# Minibinder mutations against an HPt domain protein

The target is an HPt (histidine-containing phosphotransfer) domain-containing protein from Actinomycetes.

Target sequence: MTTAPVIDTDALGRLGEQLGDPEVLCGFIRRYEKMLDQRVERLHHALNTQDHEDWMDAVLSLKTSSAMAGAAALSQLAAELQDHLAKRPPDPVRWPVTDCLDSVMAKLRHLAKETARQLQLFLDRLSGGSQPA

Starting binder: SEIRRILLQALFELLEKLEEKEEGLRREMRRVRRDPRLSEEERRRIMREYEEERKILRKLMKIVRVSLFELFEEMLRPQ

Predicted starting complex, target first:
Amino acid sequence: MTTAPVIDTDALGRLGEQLGDPEVLCGFIRRYEKMLDQRVERLHHALNTQDHEDWMDAVLSLKTSSAMAGAAALSQLAAELQDHLAKRPPDPVRWPVTDCLDSVMAKLRHLAKETARQLQLFLDRLSGGSQPA
Amino acid sequence: SEIRRILLQALFELLEKLEEKEEGLRREMRRVRRDPRLSEEERRRIMREYEEERKILRKLMKIVRVSLFELFEEMLRPQ
């Protein structure tokens, strides 16, 4: 059950204060957004090819990068997936990976789109809106 | 505060470089897999060497991710 917000703006605010420079935070978030689709599709590929080591690494990458970028809901979903994968043997025959894969990937892609949208809004606020676009 | 910012940036940059190297290695492995000029024995040898290199990269990326995550959590901890 996911109770985390899509973006933890309090965490992002605290990170910005610790970094002291909004361009550093902007760069961090822009890099995360750039890599996000790649991380989601890497996970899809690993699950689809049943590459156990690759999917465990892919889900860890998604979880930790999302946590650091303030993408709390996506990080929580990745953590839940990580726990599920750790409990299942690498045997797709009994776990209907195809059915679960479609559902999991739909949730991940939807949340990733919403996450990217809200992070872009956050970045726009950091740029002050008065900057040339 | 400045020292923490520099360390966070350095670790993030290092992680990006490691991820780029791993992606490049995966591309090279795909090329070798498809290369019709390689014998089956030569292909297996090259793929084994790449897989060993990939395992080292994954270990390094994991270490950097854990360190970065711990630093991130320390920066957000209340005083």

Every verdict on binding comes from a predicted interface score, and the structures too are computed rather than measured.

## E23K

What happens when E23K reverses a charge on the binder's helix 1?

Result: The mutant comes out ahead of the starting design in the prediction and becomes the current lead. E23 has no consistent partner, whereas K23 rests against target Q38. The binder also shifts: its E16 and E19 reach target M35, its E19 hydrogen-bonds to target S61, and its E20 loses a salt bridge to target R31. The benefit may come partly from this repositioning.

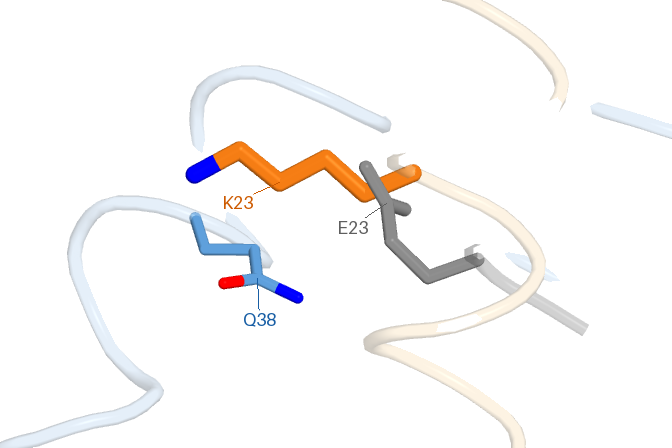
E23K beside target Q38, with the old side chain gray, the new one orange and the target blue. Throughout, dashed lines are the polar contacts of just the one model drawn; the text goes by what most predictions agree on, which may be fewer bonds.

## F12Y

How does F12Y, which adds a hydroxyl to a helix 1 ring, fare?

Result: It is inferior by the score and is not kept. F12 lies against the nonpolar target residues F28 and M68. Burying a hydroxyl can be costly, but the mutant cannot be placed reliably on the target, so the cause is uncertain.

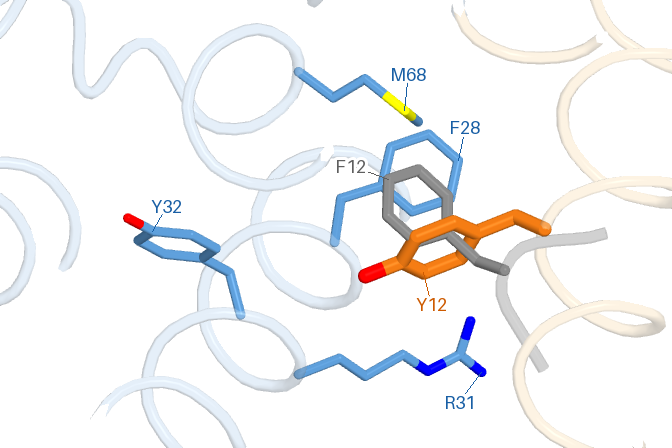
F12Y with target F28, R31, Y32 and M68.

## E22K

What does the charge reversal E22K do on helix 1?

Result: The predicted effect is strongly negative. E22 forms a salt bridge with target R42, although it also sits near the acidic target D54. The mutant has no dependable pose; lysine plausibly turns the attraction to R42 into repulsion.

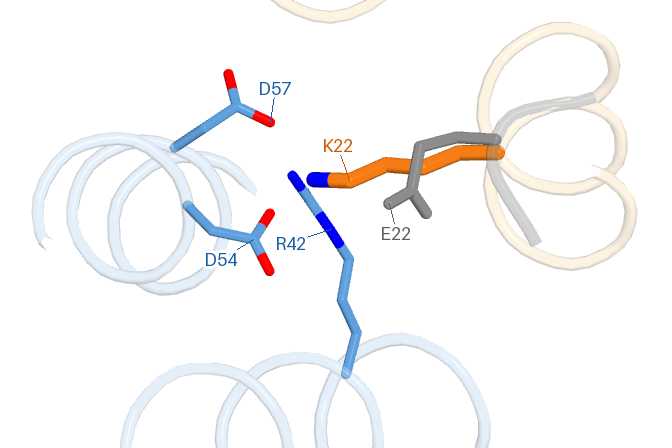
E22K laid onto the lead's pose, with target R42, D54 and D57.

## L8Q, M61L and F72L

How does L8Q on helix 1 combine with M61L and F72L on helix 2?

Result: This mutant comes out behind in the prediction, with its placement unresolved. In the lead, L8 grazes target L15 and L19, M61 grazes target R42 and D57, and F72 presses against target L15, A67 and M68. A polar glutamine and the loss of a ring may weaken nonpolar packing, but no single mutation can be blamed.

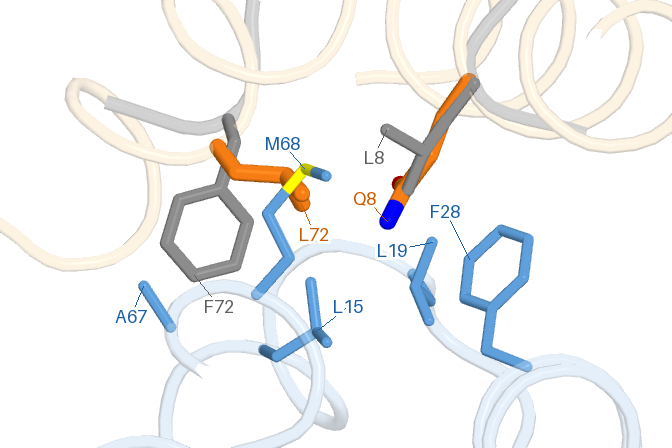
F72L and L8Q overlaid on the lead's pose, with target L15, L19, F28, A67 and M68.

## R58K

Does it matter when R58K exchanges one positive residue for another on helix 2?

Result: The mutant is far inferior by the score and lacks a reliable pose. R58 forms salt bridges with target E53 and D54 and lies against target D57. Arginine's broad guanidinium group can engage several carboxylates at once, which lysine's single amine probably cannot reproduce here.

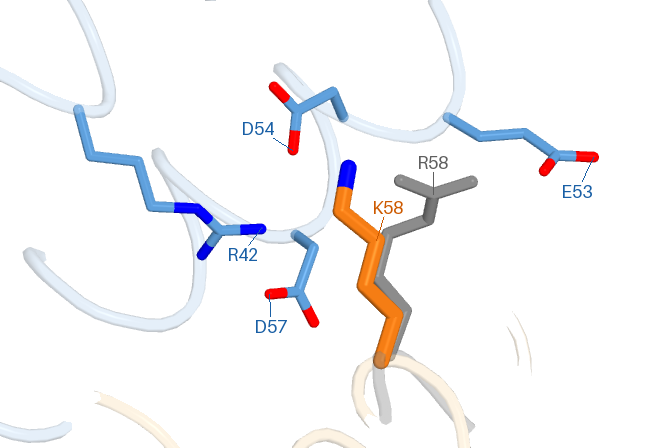
R58K laid onto the lead's pose, with target R42, E53, D54 and D57.

## E22Y, R54L and K62R

What follows from E22Y on helix 1 together with R54L and K62R on helix 2?

Result: The predicted effect is negative. Y22 hydrogen-bonds to target R42 and D54, replacing E22's salt bridge to R42. L54 gives up R54's salt bridge to target D54, and R62, like K62, only skims the target. Elsewhere, binder E19 loses its hydrogen bond to target S61. The lost charge pairs may outweigh the new hydrogen bonds, though the mutations' effects cannot be separated.

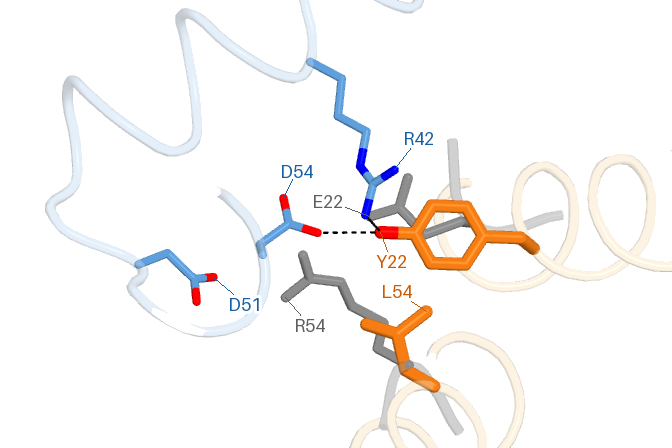
E22Y and R54L with target R42, D51 and D54.

## E19V

How does the binder respond to E19V on helix 1?

Result: It comes out far behind in the prediction, with no trustworthy pose. E19 touches target M35, pairs with target R39 and hydrogen-bonds to target S61. Valine cannot make either polar interaction, and its branching next to the backbone suits helices poorly. This mutant cannot tell those explanations apart.

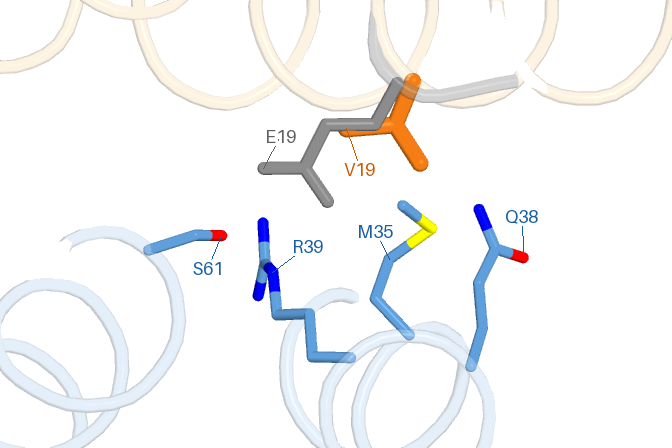
E19V overlaid on the lead's pose, with target M35, Q38, R39 and S61.

## F69G

What is the effect of F69G on helix 2?

Result: By the score, the mutant is inferior, and its position on the target is uncertain. F69 covers target T64 and A67. Glycine removes that packing surface and makes a helix more flexible, and either could contribute.

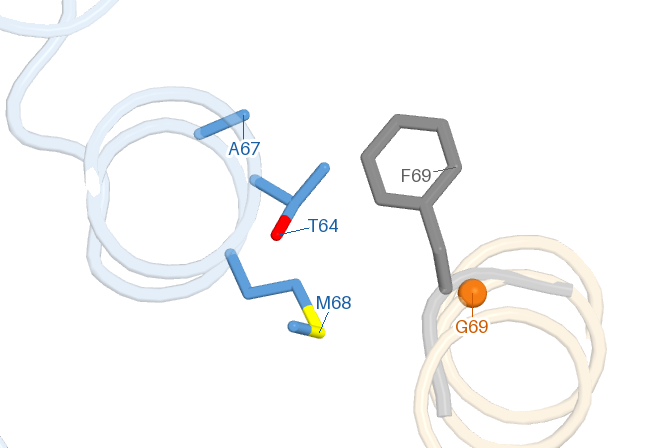
F69G with target T64, A67 and M68.

## R65N

What changes when R65N puts a short, neutral amide on helix 2?

Result: The mutant is about level in the prediction, so the lead keeps R65. That arginine pairs with target D57 and lies along target L60, S61 and T64, but is also near the positive target R42. N65 stays against S61 and hydrogen-bonds to T64. Binder R58 and K62 gain salt bridges to target D51 and D57, respectively, while binder E22 loses its bridge to R42. Gains and losses appear to cancel.

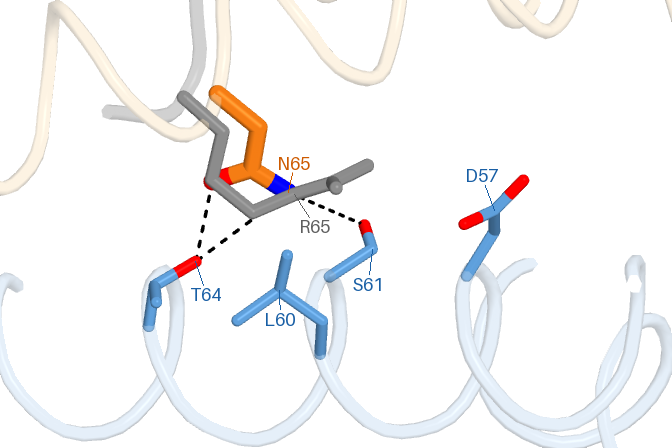
R65N with target D57, L60, S61 and T64.

## L15W

How does L15W, which places a large ring on helix 1, compare with the current lead?

Result: It is superior by the score, and L15W joins E23K in the lead. Binder L15 only brushes target R39, while W15 reaches target S61, S65 and M68. The indole probably fills space that leucine leaves open, outweighing the packing lost between binder R26 and target R42 and between binder R65 and target S61.

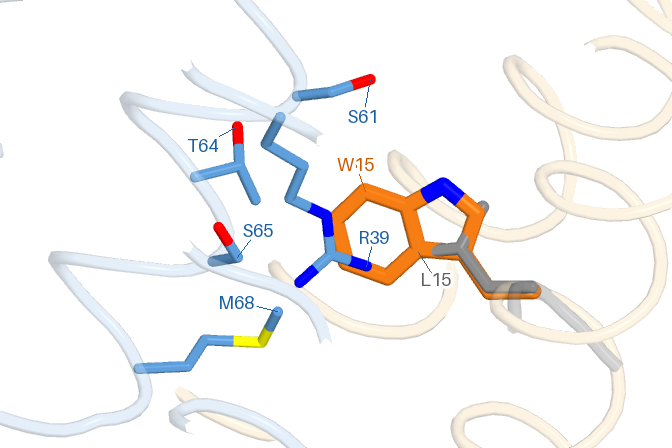
L15W with target R39, S61, T64, S65 and M68.

## R26Q

What happens when R26Q removes a positive charge from helix 1?

Result: The predicted effect is strongly negative, and the mutant's pose is unresolved. R26 sits near the like charge of target R42, so neutralizing it might have been expected to help. The contacts do not explain this outcome.

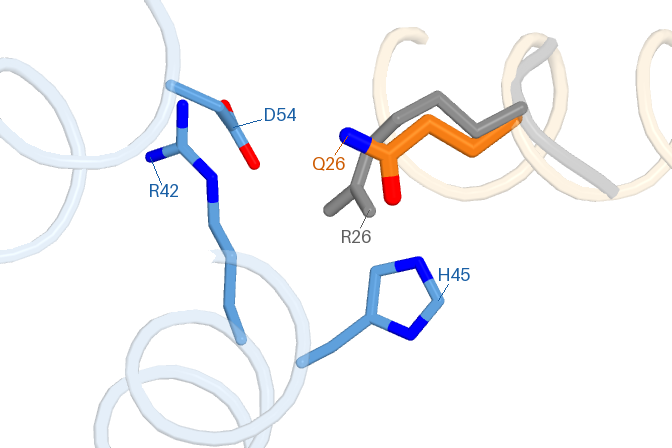
R26Q laid onto the lead's pose, with target R42, H45 and D54.

## L8F

What does L8F, a swap from aliphatic to aromatic on helix 1, do?

Result: The mutant comes out ahead in the prediction and becomes the current lead. L8 hardly reaches target L19, whereas F8 settles against both L19 and target F28, suggesting a fuller fit to this nonpolar patch. Binder E16 also gains a salt bridge to target K34, and binder R26 again leans on target R42.

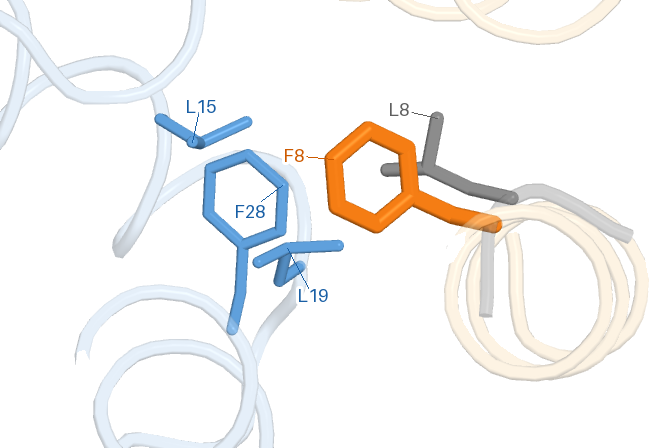
L8F with target L15, L19 and F28.

## F8L, R65Y and L68F

How does F8L on helix 1 fare alongside R65Y and L68F on helix 2?

Result: The combination is far inferior by the score, and the binder sits in a different pose. Its residue 8 leaves target L19 and F28 for target L60 and S61. Its residue 65 abandons the salt bridge with target D57 and lands among target L15, L19, V24, F28 and M68. Its residue 68 keeps target M68 and adds target F28, T64 and S65. The new rings may draw helix 2 onto the nonpolar patch, displacing helix 1.

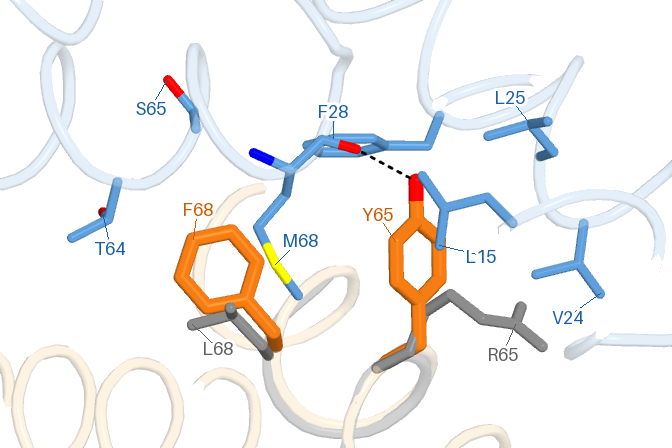
R65Y and L68F, with the lead laid onto the mutant's pose, near target L15, V24, F28, T64 and M68.

## R58K, R65M and M75H

What comes of combining R58K, R65M and M75H on helix 2?

Result: In the prediction this mutant comes out far behind, without a credible pose. In the lead, R58 pairs with target E53 and D54, R65 pairs with target D57, and M75 touches target Q18 and L19. R58K alone is very damaging in an earlier lead, making it a likely contributor, but the other mutations may matter too.

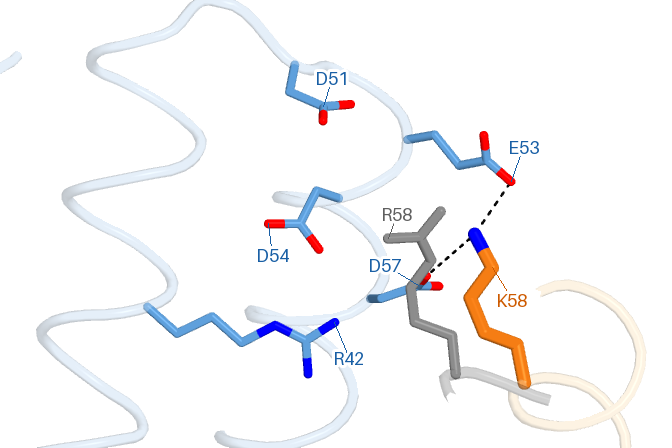
R58K with target R42, D51, E53, D54 and D57.

## F12Y, E19A and L76M

What do F12Y and E19A on helix 1 do together with L76M on helix 2?

Result: The predicted effect is positive, and all three enter the current lead. Binder residue 12 keeps target F28 and trades target R31 for M68. A19 gives up E19's polar bonds to target R39 and S61 and just grazes target M35 and Q38. Binder residue 76 keeps target R14 and trades target Q18 for L15, while binder F8 also reaches target M68.

Better nonpolar packing may offset the lost polar bonds, but no one mutation can take the credit. Since F12Y alone is inferior in an earlier lead, its effect may depend on its neighbors. E19's salt bridge proves dispensable here, hinting that valine's shape contributes to the E19V result.

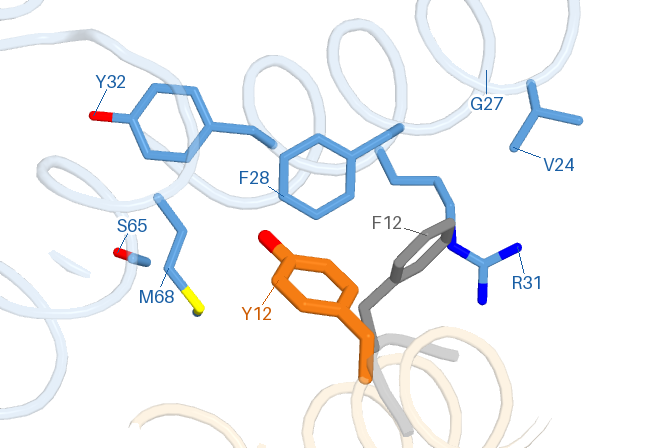
F12Y with target V24, F28, R31, Y32 and M68.

## R5I

How does R5I, near the start of helix 1, affect the design?

Result: By the score it is far inferior, and it cannot be placed with confidence. R5 lies against target Q18 and L19 without forming a salt bridge. Isoleucine may lack the reach and flexibility for this contact, though that hardly explains so large a drop.

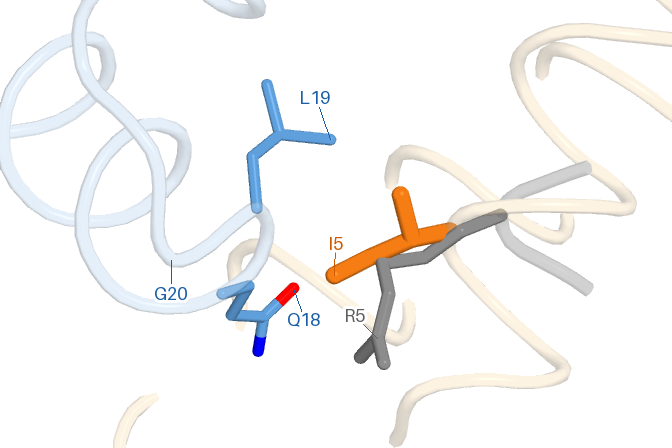
R5I with target Q18, L19 and G20.

## E20H, K62N and L68V

What happens with E20H on helix 1 plus K62N and L68V on helix 2?

Result: The mutant comes out far behind in the prediction, with no reliable pose. E20 only skims target M35 and Q38, and K62 skims target D57, while L68 rests on target M68. Lost packing or a less stable helix 2 is plausible, since valine and asparagine are poor helix formers, but neither cause is isolated.

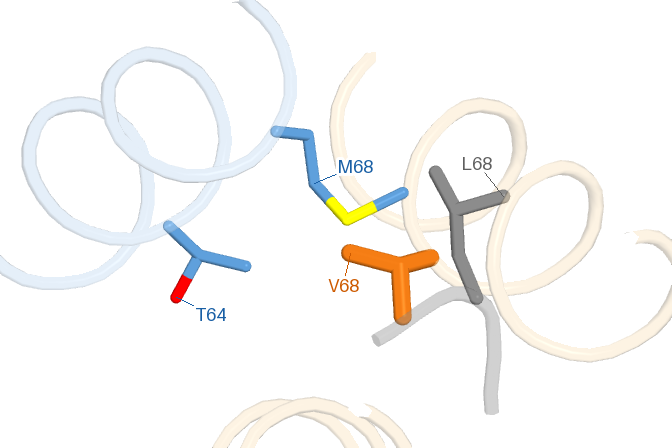
L68V with target T64 and M68.

## The design with L8F, F12Y, L15W, E19A, E23K and L76M

The best design overall carries these six mutations. It is far superior to the starting binder by the score, and its interface is predicted with confidence.

Final sequence: SEIRRILFQALYELWEKLAEKEKGLRREMRRVRRDPRLSEEERRRIMREYEEERKILRKLMKIVRVSLFELFEEMMRPQ

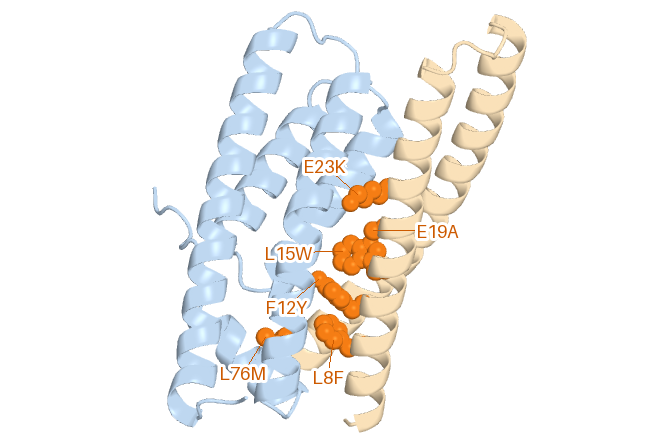
The final complex, with the target pale blue, the binder pale orange and the mutated side chains as orange spheres.

## What this target wants from a binder

The predictions favor large hydrophobic side chains over target L15, L19, F28 and M68. The binder supplies aromatic rings at 8, 12, 69 and 72, supported by L68 and M76. Tryptophan at binder position 15 extends this packing toward target R39, S61, T64 and S65.

At the target's acidic patch of D51, E53, D54 and D57, the predictions favor arginine, most clearly at binder position 58. Binder R54 and R65 add salt bridges, although asparagine at 65 does about as well. On helix 1, they favor glutamate at 22 facing target R42, lysine at 23 against target Q38, and arginine at 5 and 26.

The changes they disfavor are lysine at binder position 22 or 58, valine at 19, isoleucine at 5, glutamine at 26 and glycine at 69. Even a swap that preserves charge can be costly, and a mutation that comes out behind alone may still belong in a favorable combination.